# Mutating a minibinder against a class V-fold aminotransferase

A tyrosine near the end of the target chain stands out in this largely helical site, offering a ring to pack against and a hydroxyl for hydrogen bonding. The target is an aminotransferase class V-fold PLP-dependent enzyme from a Clostridiales bacterium, possibly a single domain of it, and the binder is a 75-residue miniprotein. All structures and binding effects described here are predicted by computation rather than measured.

Target sequence: MGGLVSLGSSIKYLENIGMNKIKRYILNLKDYLMQSLKELNKEYKRPIIRMITRDMCAVCSNLSLGIVSFNVEGIESLEIAQILSDNNIYVRENNDCMNIQKQFIRVSLGIYNTKQDIDIFIQTLKKIIDYYL

Starting binder: DEEERKKTLIRIVKRMYKHDKRKIKRDKKKNKGKNKKIFKKEMKKVKKNFKIMMSLLKKGDLEGVSRFISSIIMA

The two are predicted to dock like this:
Amino acid sequence: MGGLVSLGSSIKYLENIGMNKIKRYILNLKDYLMQSLKELNKEYKRPIIRMITRDMCAVCSNLSLGIVSFNVEGIESLEIAQILSDNNIYVRENNDCMNIQKQFIRVSLGIYNTKQDIDIFIQTLKKIIDYYL
Amino acid sequence: DEEERKKTLIRIVKRMYKHDKRKIKRDKKKNKGKNKKIFKKEMKKVKKNFKIMMSLLKKGDLEGVSRFISSIIMA
Repeated sequence: MGGLVSLGSSIKYLENIGMNKIKRYILNLKDYLMQSLKELNKEYKRPIIRMITRDMCAVCSNLSLGIVSFNVEGIESLEIAQILSDNNIYVRENNDCMNIQKQFIRVSLGIYNTKQDIDIFIQTLKKIIDYYL
Repeated sequence: DEEERKKTLIRIVKRMYKHDKRKIKRDKKKNKGKNKKIFKKEMKKVKKNFKIMMSLLKKGDLEGVSRFISSIIMA
């Protein structure tokens, strides 16, 4: 009897440890993406890449910890998303949730993503932006 | 849906055309009229590419136009 109870508790404990490691990994990727976007902004005369915060779209910010949303001044988000898709980079375009700008790009990070995936995304995004500037 | 994708690709192709023409005119002005043959050749290429992409869109070949767009932007 003690073995079954102890085994059940140990499995739940290990599952909680696994969830925390997954959350930290995804948060680390999210932070890396956000920092990479901020660094990309420095290559322009002003910060044209505008990140969408929780205050701007509470529904979007409450959906997943692995989500980064942004738009680019002067370029329609739907057009950026289409060109990214044409290069096998799949993001979603979202409409205005409340009183924020109608169009933004949503990048969804999961456990199978890597920093290399983010670097490729940033390089592709840079080429798209530079083409239209 | 596929109709929305087509509309978006049309907008992209038209924006590329306007941007490419403007860039060539800007570069020609910086060069103060030198190398006129190079700029004329570049403008012909821009116009040819636009016609090809619009033809693909008219035929409904969305994958073809997408590959063509990528080859231009990612070059």

That tyrosine is target Y131, and binder helices 1 and 3 both meet it. Mutations always refer to the binder, and residues numbered 76 or higher always belong to the target. Each mutant is built on and compared with the reference, the best design so far.

## 1. L9A and D20S

In helix 1 of the starting binder, L9 rests on target Q82 and D20 hydrogen-bonds to target Y131. The mutant is a poorer predicted binder, with no reliable bound pose. Both side chains are shortened and may no longer reach their partners.

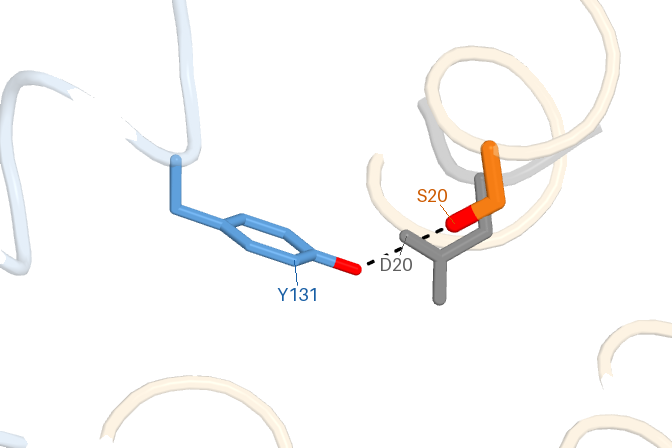
D20S beside target Y131, with the old side chain in gray, the new one in orange and the target in blue. In every panel, a dashed line is a polar contact in that particular model; only those that persist from model to model count as bonds in the text.

## 2. S66I and M74Y

In helix 3, S66 hydrogen-bonds to target D86, while M74 lies against N87, T124 and K127 and makes a backbone hydrogen bond to K127. Changing both gives a poorer predicted binder. Its placement is uncertain, but isoleucine has no hydroxyl to offer D86, and tyrosine may bring one into a partly nonpolar patch.

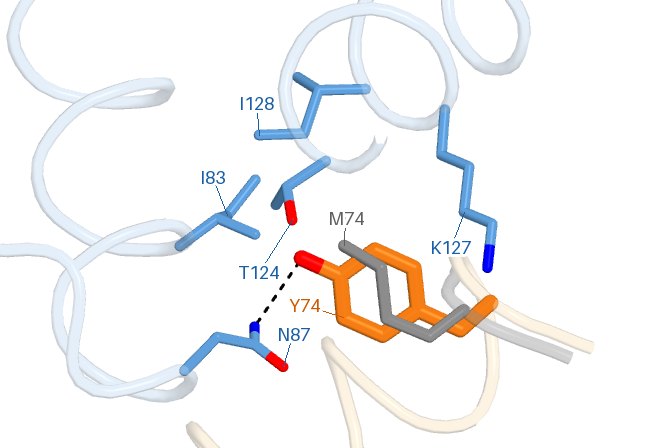
M74Y among target I83, N87, T124, K127 and I128.

## 3. R15Q and S66Q

R15 in helix 1 forms a salt bridge with target E79 and leans on Y132; S66 bonds to D86. The double glutamine mutant is a poorer predicted binder and cannot be placed with confidence. Glutamine may be too long for position 66, or a weak substitute against Y132 at position 15.

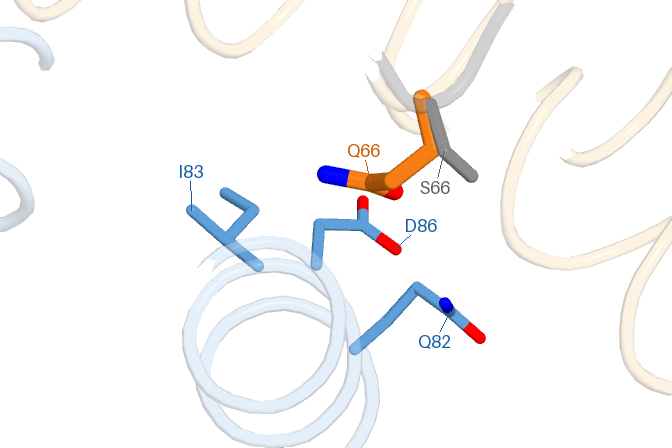
S66Q laid onto the reference pose, near target Q82, I83 and D86.

## 4. T8I and M16H

Along helix 1, T8 sits against target L78, E79 and Q82, and M16 against Y131. A poorer predicted binder results, without a dependable pose. Isoleucine could crowd position 8, while the more polar histidine could fit the tyrosine ring less well than flexible methionine.

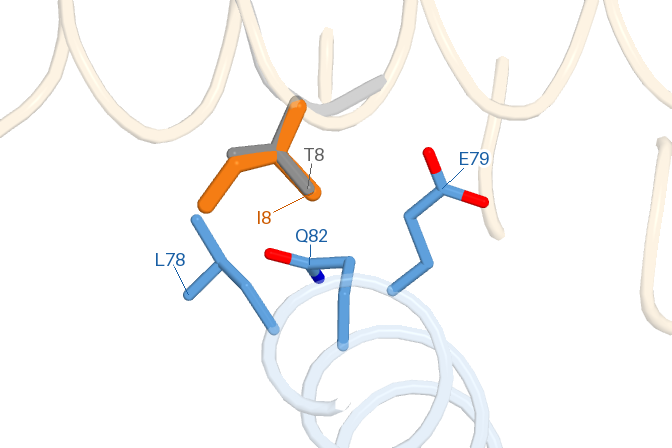
T8I laid onto the reference pose, with target L78, E79 and Q82.

## 5. R5K and M74Y

R5, early in helix 1, pairs its charge with target D86, and M74 contacts N87, T124 and K127. This mutant is also a poorer predicted binder, and its contacts are unresolved. M74Y now appears in two losses, which casts suspicion on it, although lysine's shorter reach toward D86 could matter too.

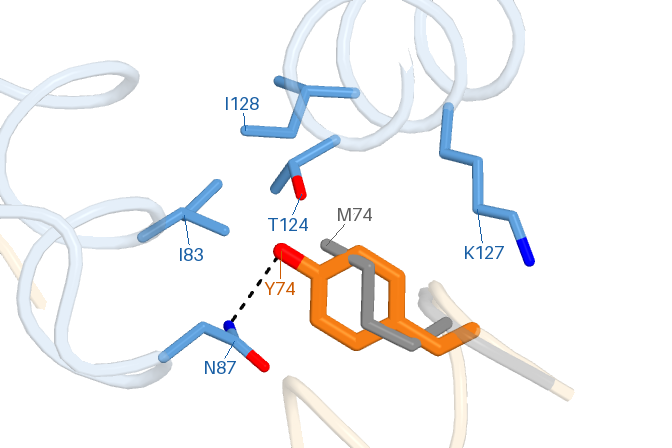
M74Y with target I83, N87, T124, K127 and I128 around it.

## 6. L9Q and D20V

L9 supplies nonpolar contact with target Q82, and D20 a hydrogen bond to Y131. With their polarities swapped, the design is a poorer predicted binder. No trustworthy pose emerges, but valine's side chain cannot accept a hydrogen bond, which plausibly contributes.

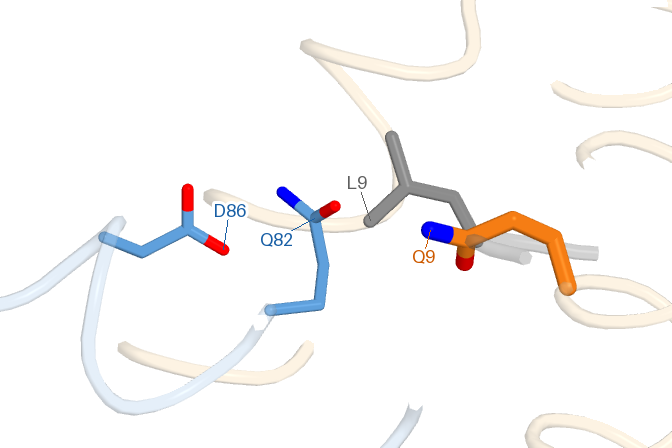
L9Q near target Q82 and D86.

## 7. I12E and I73M

I12 in helix 1 nestles among target E79, Q82 and I83, while I73 in helix 3 meets I83, I128 and Y131. The mutant is a far poorer predicted binder, with no settled pose. Glutamate would put a negative charge beside E79 and nonpolar I83, a likely penalty, though the methionine may share the blame.

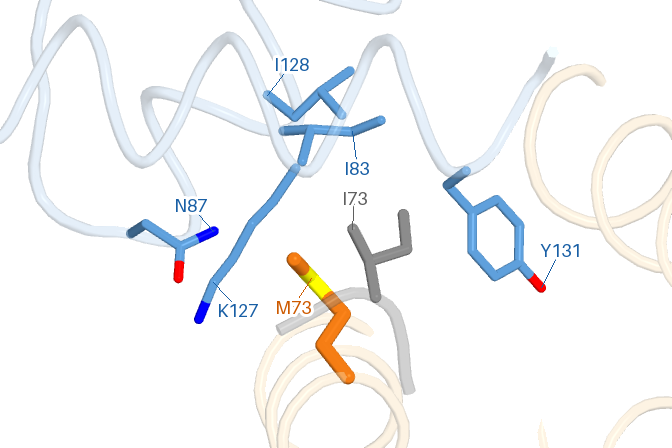
I73M laid onto the reference pose, near target I83, I128 and Y131.

## 8. I12L and H19Y

I12 touches target E79, Q82 and I83. Two turns along, H19 lies against Y131 and Y132 and hydrogen-bonds to the Y131 backbone. The pair of mutations yields a poorer predicted binder of uncertain geometry. Tyrosine probably cannot reproduce histidine's bond, and leucine's different branching may alter the fit.

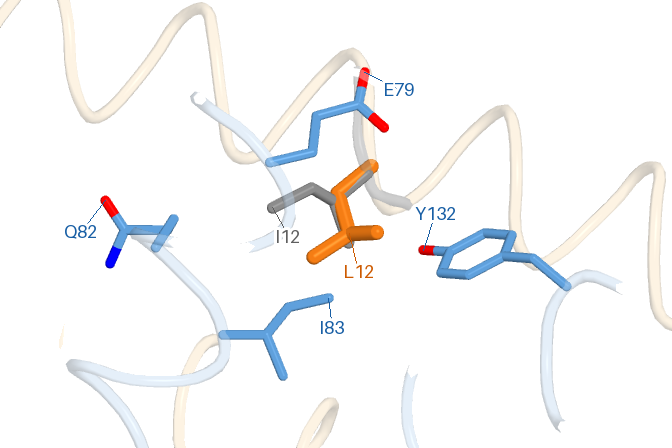
I12L laid onto the reference pose, among target E79, Q82, I83 and Y132.

## 9. E4R and T8V

The reference is still the starting design, where E4 only grazes target L78 and T8 contacts L78, E79 and Q82. This mutant is a far better predicted binder and becomes the reference.

R4 likewise just brushes L78, and V8 keeps L78 and Q82 but leaves E79. Elsewhere, L9 loses contact with Q82, I73 with I83, and M74 with N87, so the contacts alone do not explain the gain. Valine may suit L78 by replacing a hydroxyl with a methyl at nearly the same size, and arginine may complement the acidic surface.

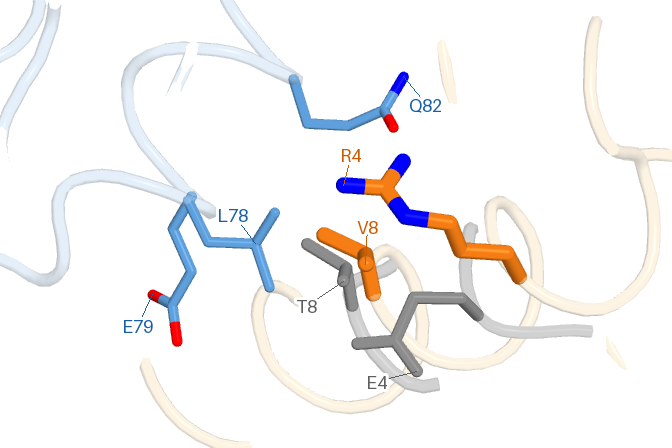
T8V and E4R with target L78, E79 and Q82.

## 10. S70N and M74F

In helix 3, S70 hydrogen-bonds to target N87. M74 now rests on T124, K127 and I128, with its backbone bond to K127. Together the mutations make a better predicted binder, and both carry forward.

N70 preserves the bond to N87. F74 gives up the backbone bond but keeps methionine's packing partners and adds I83 and N87. A ring without tyrosine's hydroxyl seems to fill this patch well, although its contribution cannot be separated from that of N70.

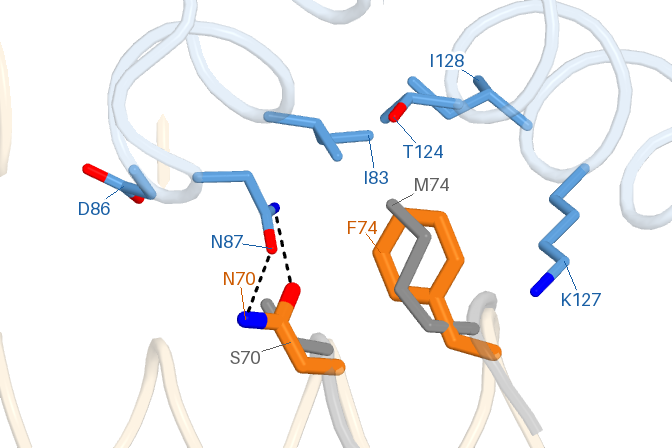
M74F and S70N with target I83, D86, N87, T124, K127 and I128.

## 11. K23R and I52Q

Neither K23 in helix 1 nor I52 in helix 2 has lasting contact with the target. Predicted binding is essentially unchanged, and the reference stays. The new side chains also remain clear of the target, which probably explains the indifference. A salt bridge that R4 makes to target E93 in the reference disappears at no evident cost.

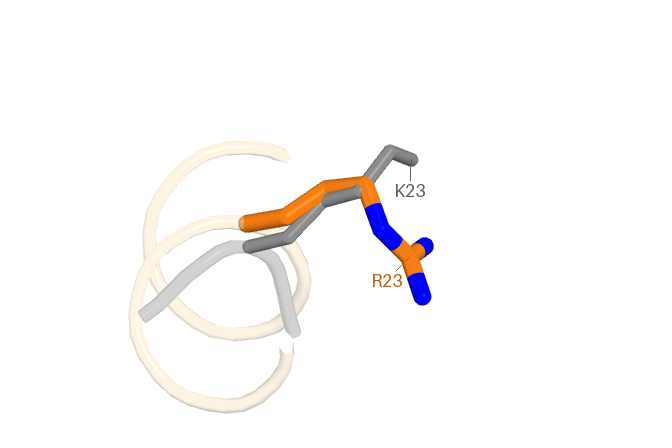
K23R, with no target residue near enough to draw.

## 12. D20V and F74D

D20 bonds to target Y131, and F74 spans I83, N87, T124, K127 and I128. Replacing them produces a far poorer predicted binder that has no reliable pose. A short, charged aspartate is probably ill suited to the target isoleucines, and valine again removes the group that bonds to Y131.

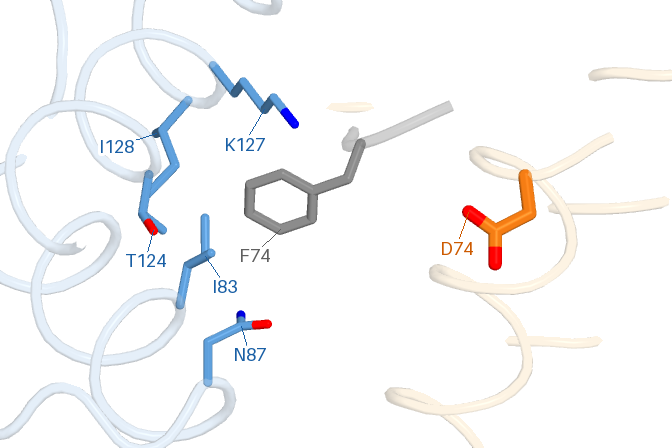
F74D laid onto the reference pose, among target I83, N87, T124, K127 and I128.

## 13. R5T and L9M

R5 holds the salt bridge to target D86, and in the current reference L9 again touches Q82. The mutant is a far poorer predicted binder. M9 retains Q82, but T5 only skims that residue and loses D86. R4 also loses its bridge to E93, and I73 trades I128 for I83. The missing charge pairs are a likely cause.

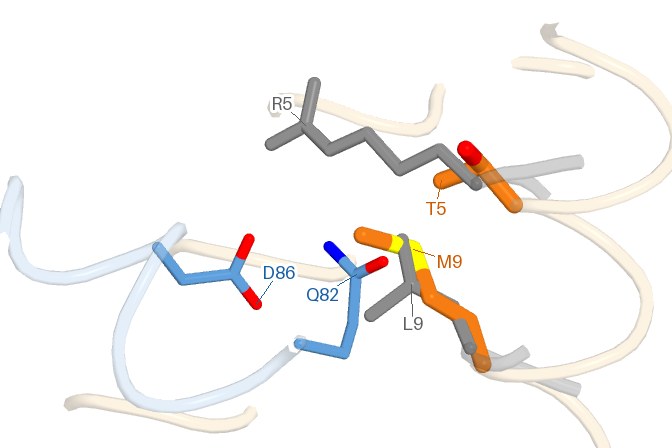
L9M and R5T beside target Q82 and D86.

## 14. R15K and S66F

R15 lies against target E79 and Y132, forming a salt bridge with the former, while S66 hydrogen-bonds to D86. Here the result is a far poorer predicted binder. K15 keeps the bridge but not Y132, and F66 touches D86 without bonding to it. H19 also slips off Y132, and I73 off I128. Retaining the charge apparently cannot offset these losses.

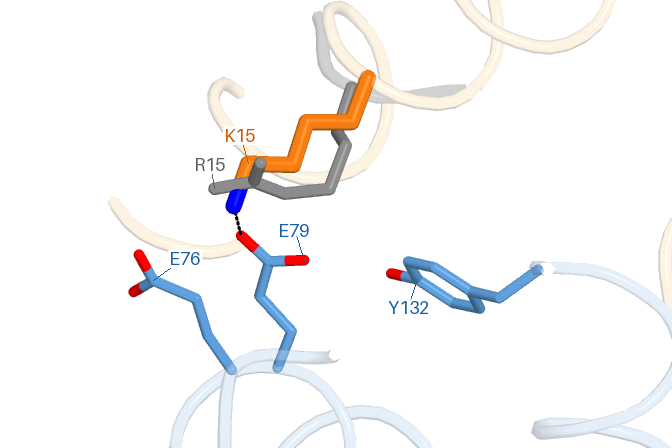
R15K with target E76, E79 and Y132.

## 15. R15H and K23R

R15 engages target E79 and Y132, whereas K23 has no stable partner on the target. The mutant is a better predicted binder and takes over as the reference, with both mutations.

H15 hydrogen-bonds to E79 and stays against both E79 and Y132, while binder R11 loses its salt bridge to E79. R23 remains out of contact and was part of neutral mutant 11, so H15 is the likelier source of the gain. Its compact ring may serve both partners better than a flexible arginine, lysine or glutamine.

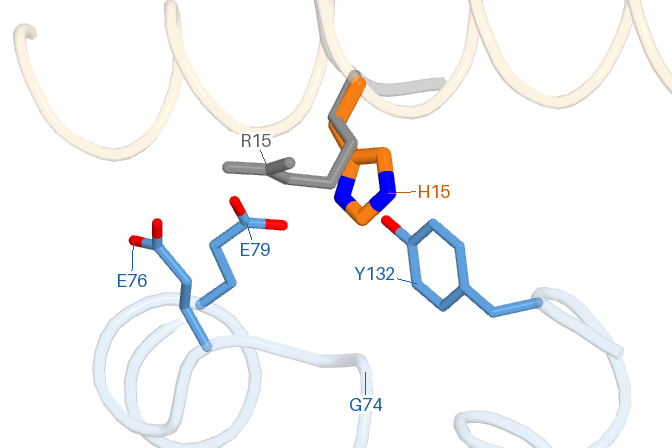
R15H near target G74, E76, E79 and Y132.

## 16. R11K and R26K

In helix 1, R11 now forms a salt bridge with target E76, and R26 makes glancing contact with L133. With lysine at both positions, the design is a poorer predicted binder. K11 keeps the bridge, K26 has no steady contact, and H15 loses Y132. That last change may matter, though the contacts do not show how it arises.

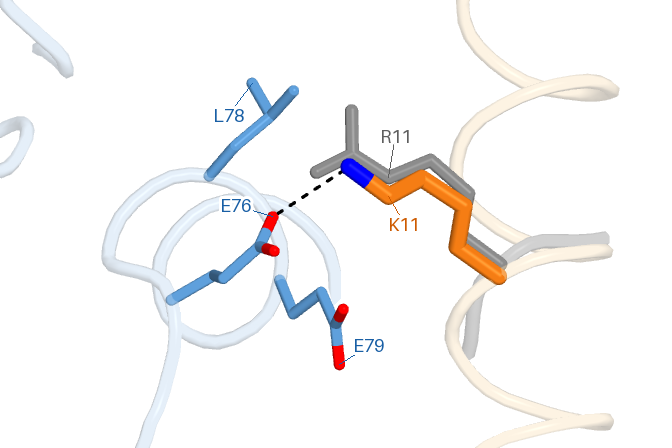
R11K beside target E76, L78 and E79.

## 17. V8Y and M16E

V8 fits against target L78 and Q82, and M16 against Y131. The outcome is a far poorer predicted binder, with no dependable placement. Tyrosine is probably too bulky for position 8, in line with the earlier isoleucine mutant, and glutamate would replace nonpolar packing on Y131 with a charge.

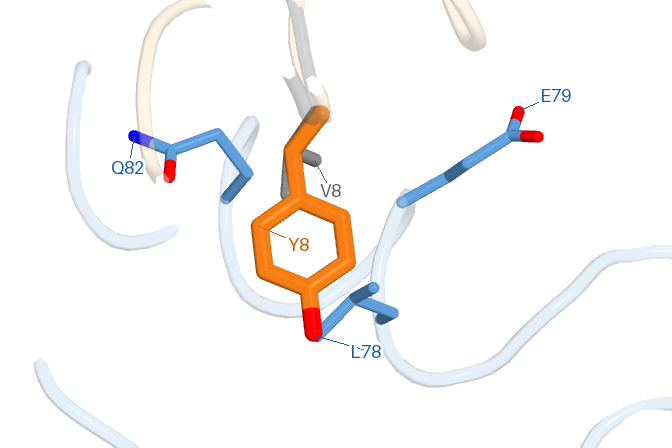
V8Y laid onto the reference pose, with target L78, E79 and Q82.

## 18. R11Q and S66R

R11 pairs with target E76, and S66 hydrogen-bonds to D86. This combination is a far poorer predicted binder. Q11 hydrogen-bonds to E76 and E79 and rests on E79, but the salt bridge is gone. R66, despite its charge, merely presses against D86. Either loss could be responsible; every larger residue tried at position 66 accompanies a decline, though always alongside another mutation.

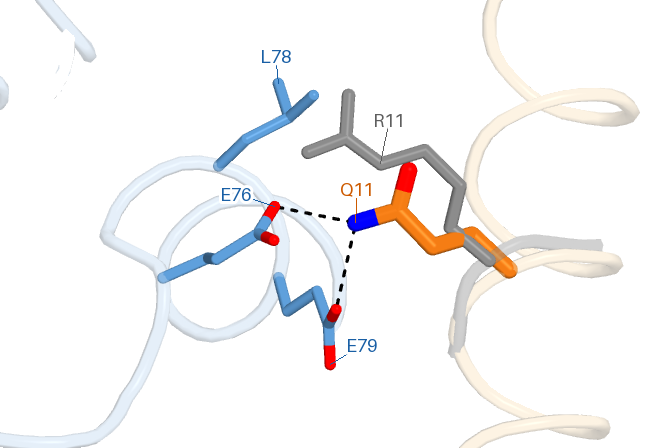
R11Q with target E76, L78 and E79.

## The final design and what the target wants

Mutant 15 is the best design overall and a far better predicted binder than the start. It carries E4R, T8V, R15H, K23R, S70N and M74F.

Final binder: DEERRKKVLIRIVKHMYKHDKRRIKRDKKKNKGKNKKIFKKEMKKVKKNFKIMMSLLKKGDLEGVSRFINSIIFA

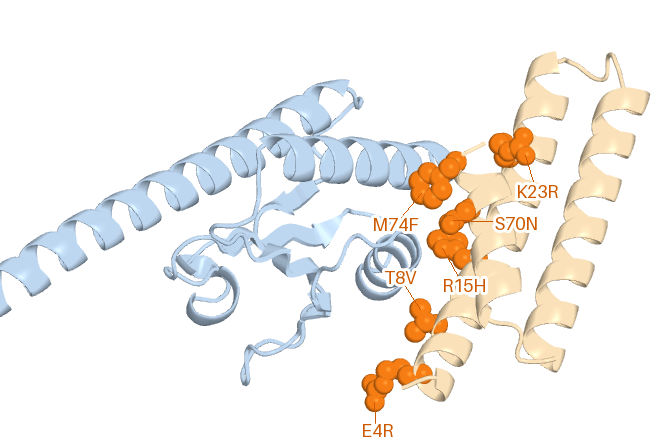
The final complex, with the target in pale blue, the binder in pale orange and side chains that differ from the start as orange spheres.

The predictions favor a nonpolar center with polar bonds around it, although paired mutations make each position's preference an inference. Binder M16, I72 and I73 pack around target Y131, while H19 and D20 hydrogen-bond to it. Isoleucine at position 12 covers target I83, small nonpolar valine at 8 suits L78, and phenylalanine at 74 fills the patch between I83 and I128.

Along the target's acidic and polar face, the predictions favor arginines at binder positions 5 and 11 for D86 and E76, histidine at 15 for E79 and Y132, a small serine at 66 for D86, and a hydrogen-bonding residue such as asparagine at 70 for N87. They argue against acidic side chains at 12, 16 and 74, extra bulk at 8 or 66, tyrosine at 74, and changes that give up the bonds to Y131 or the packing against Y132.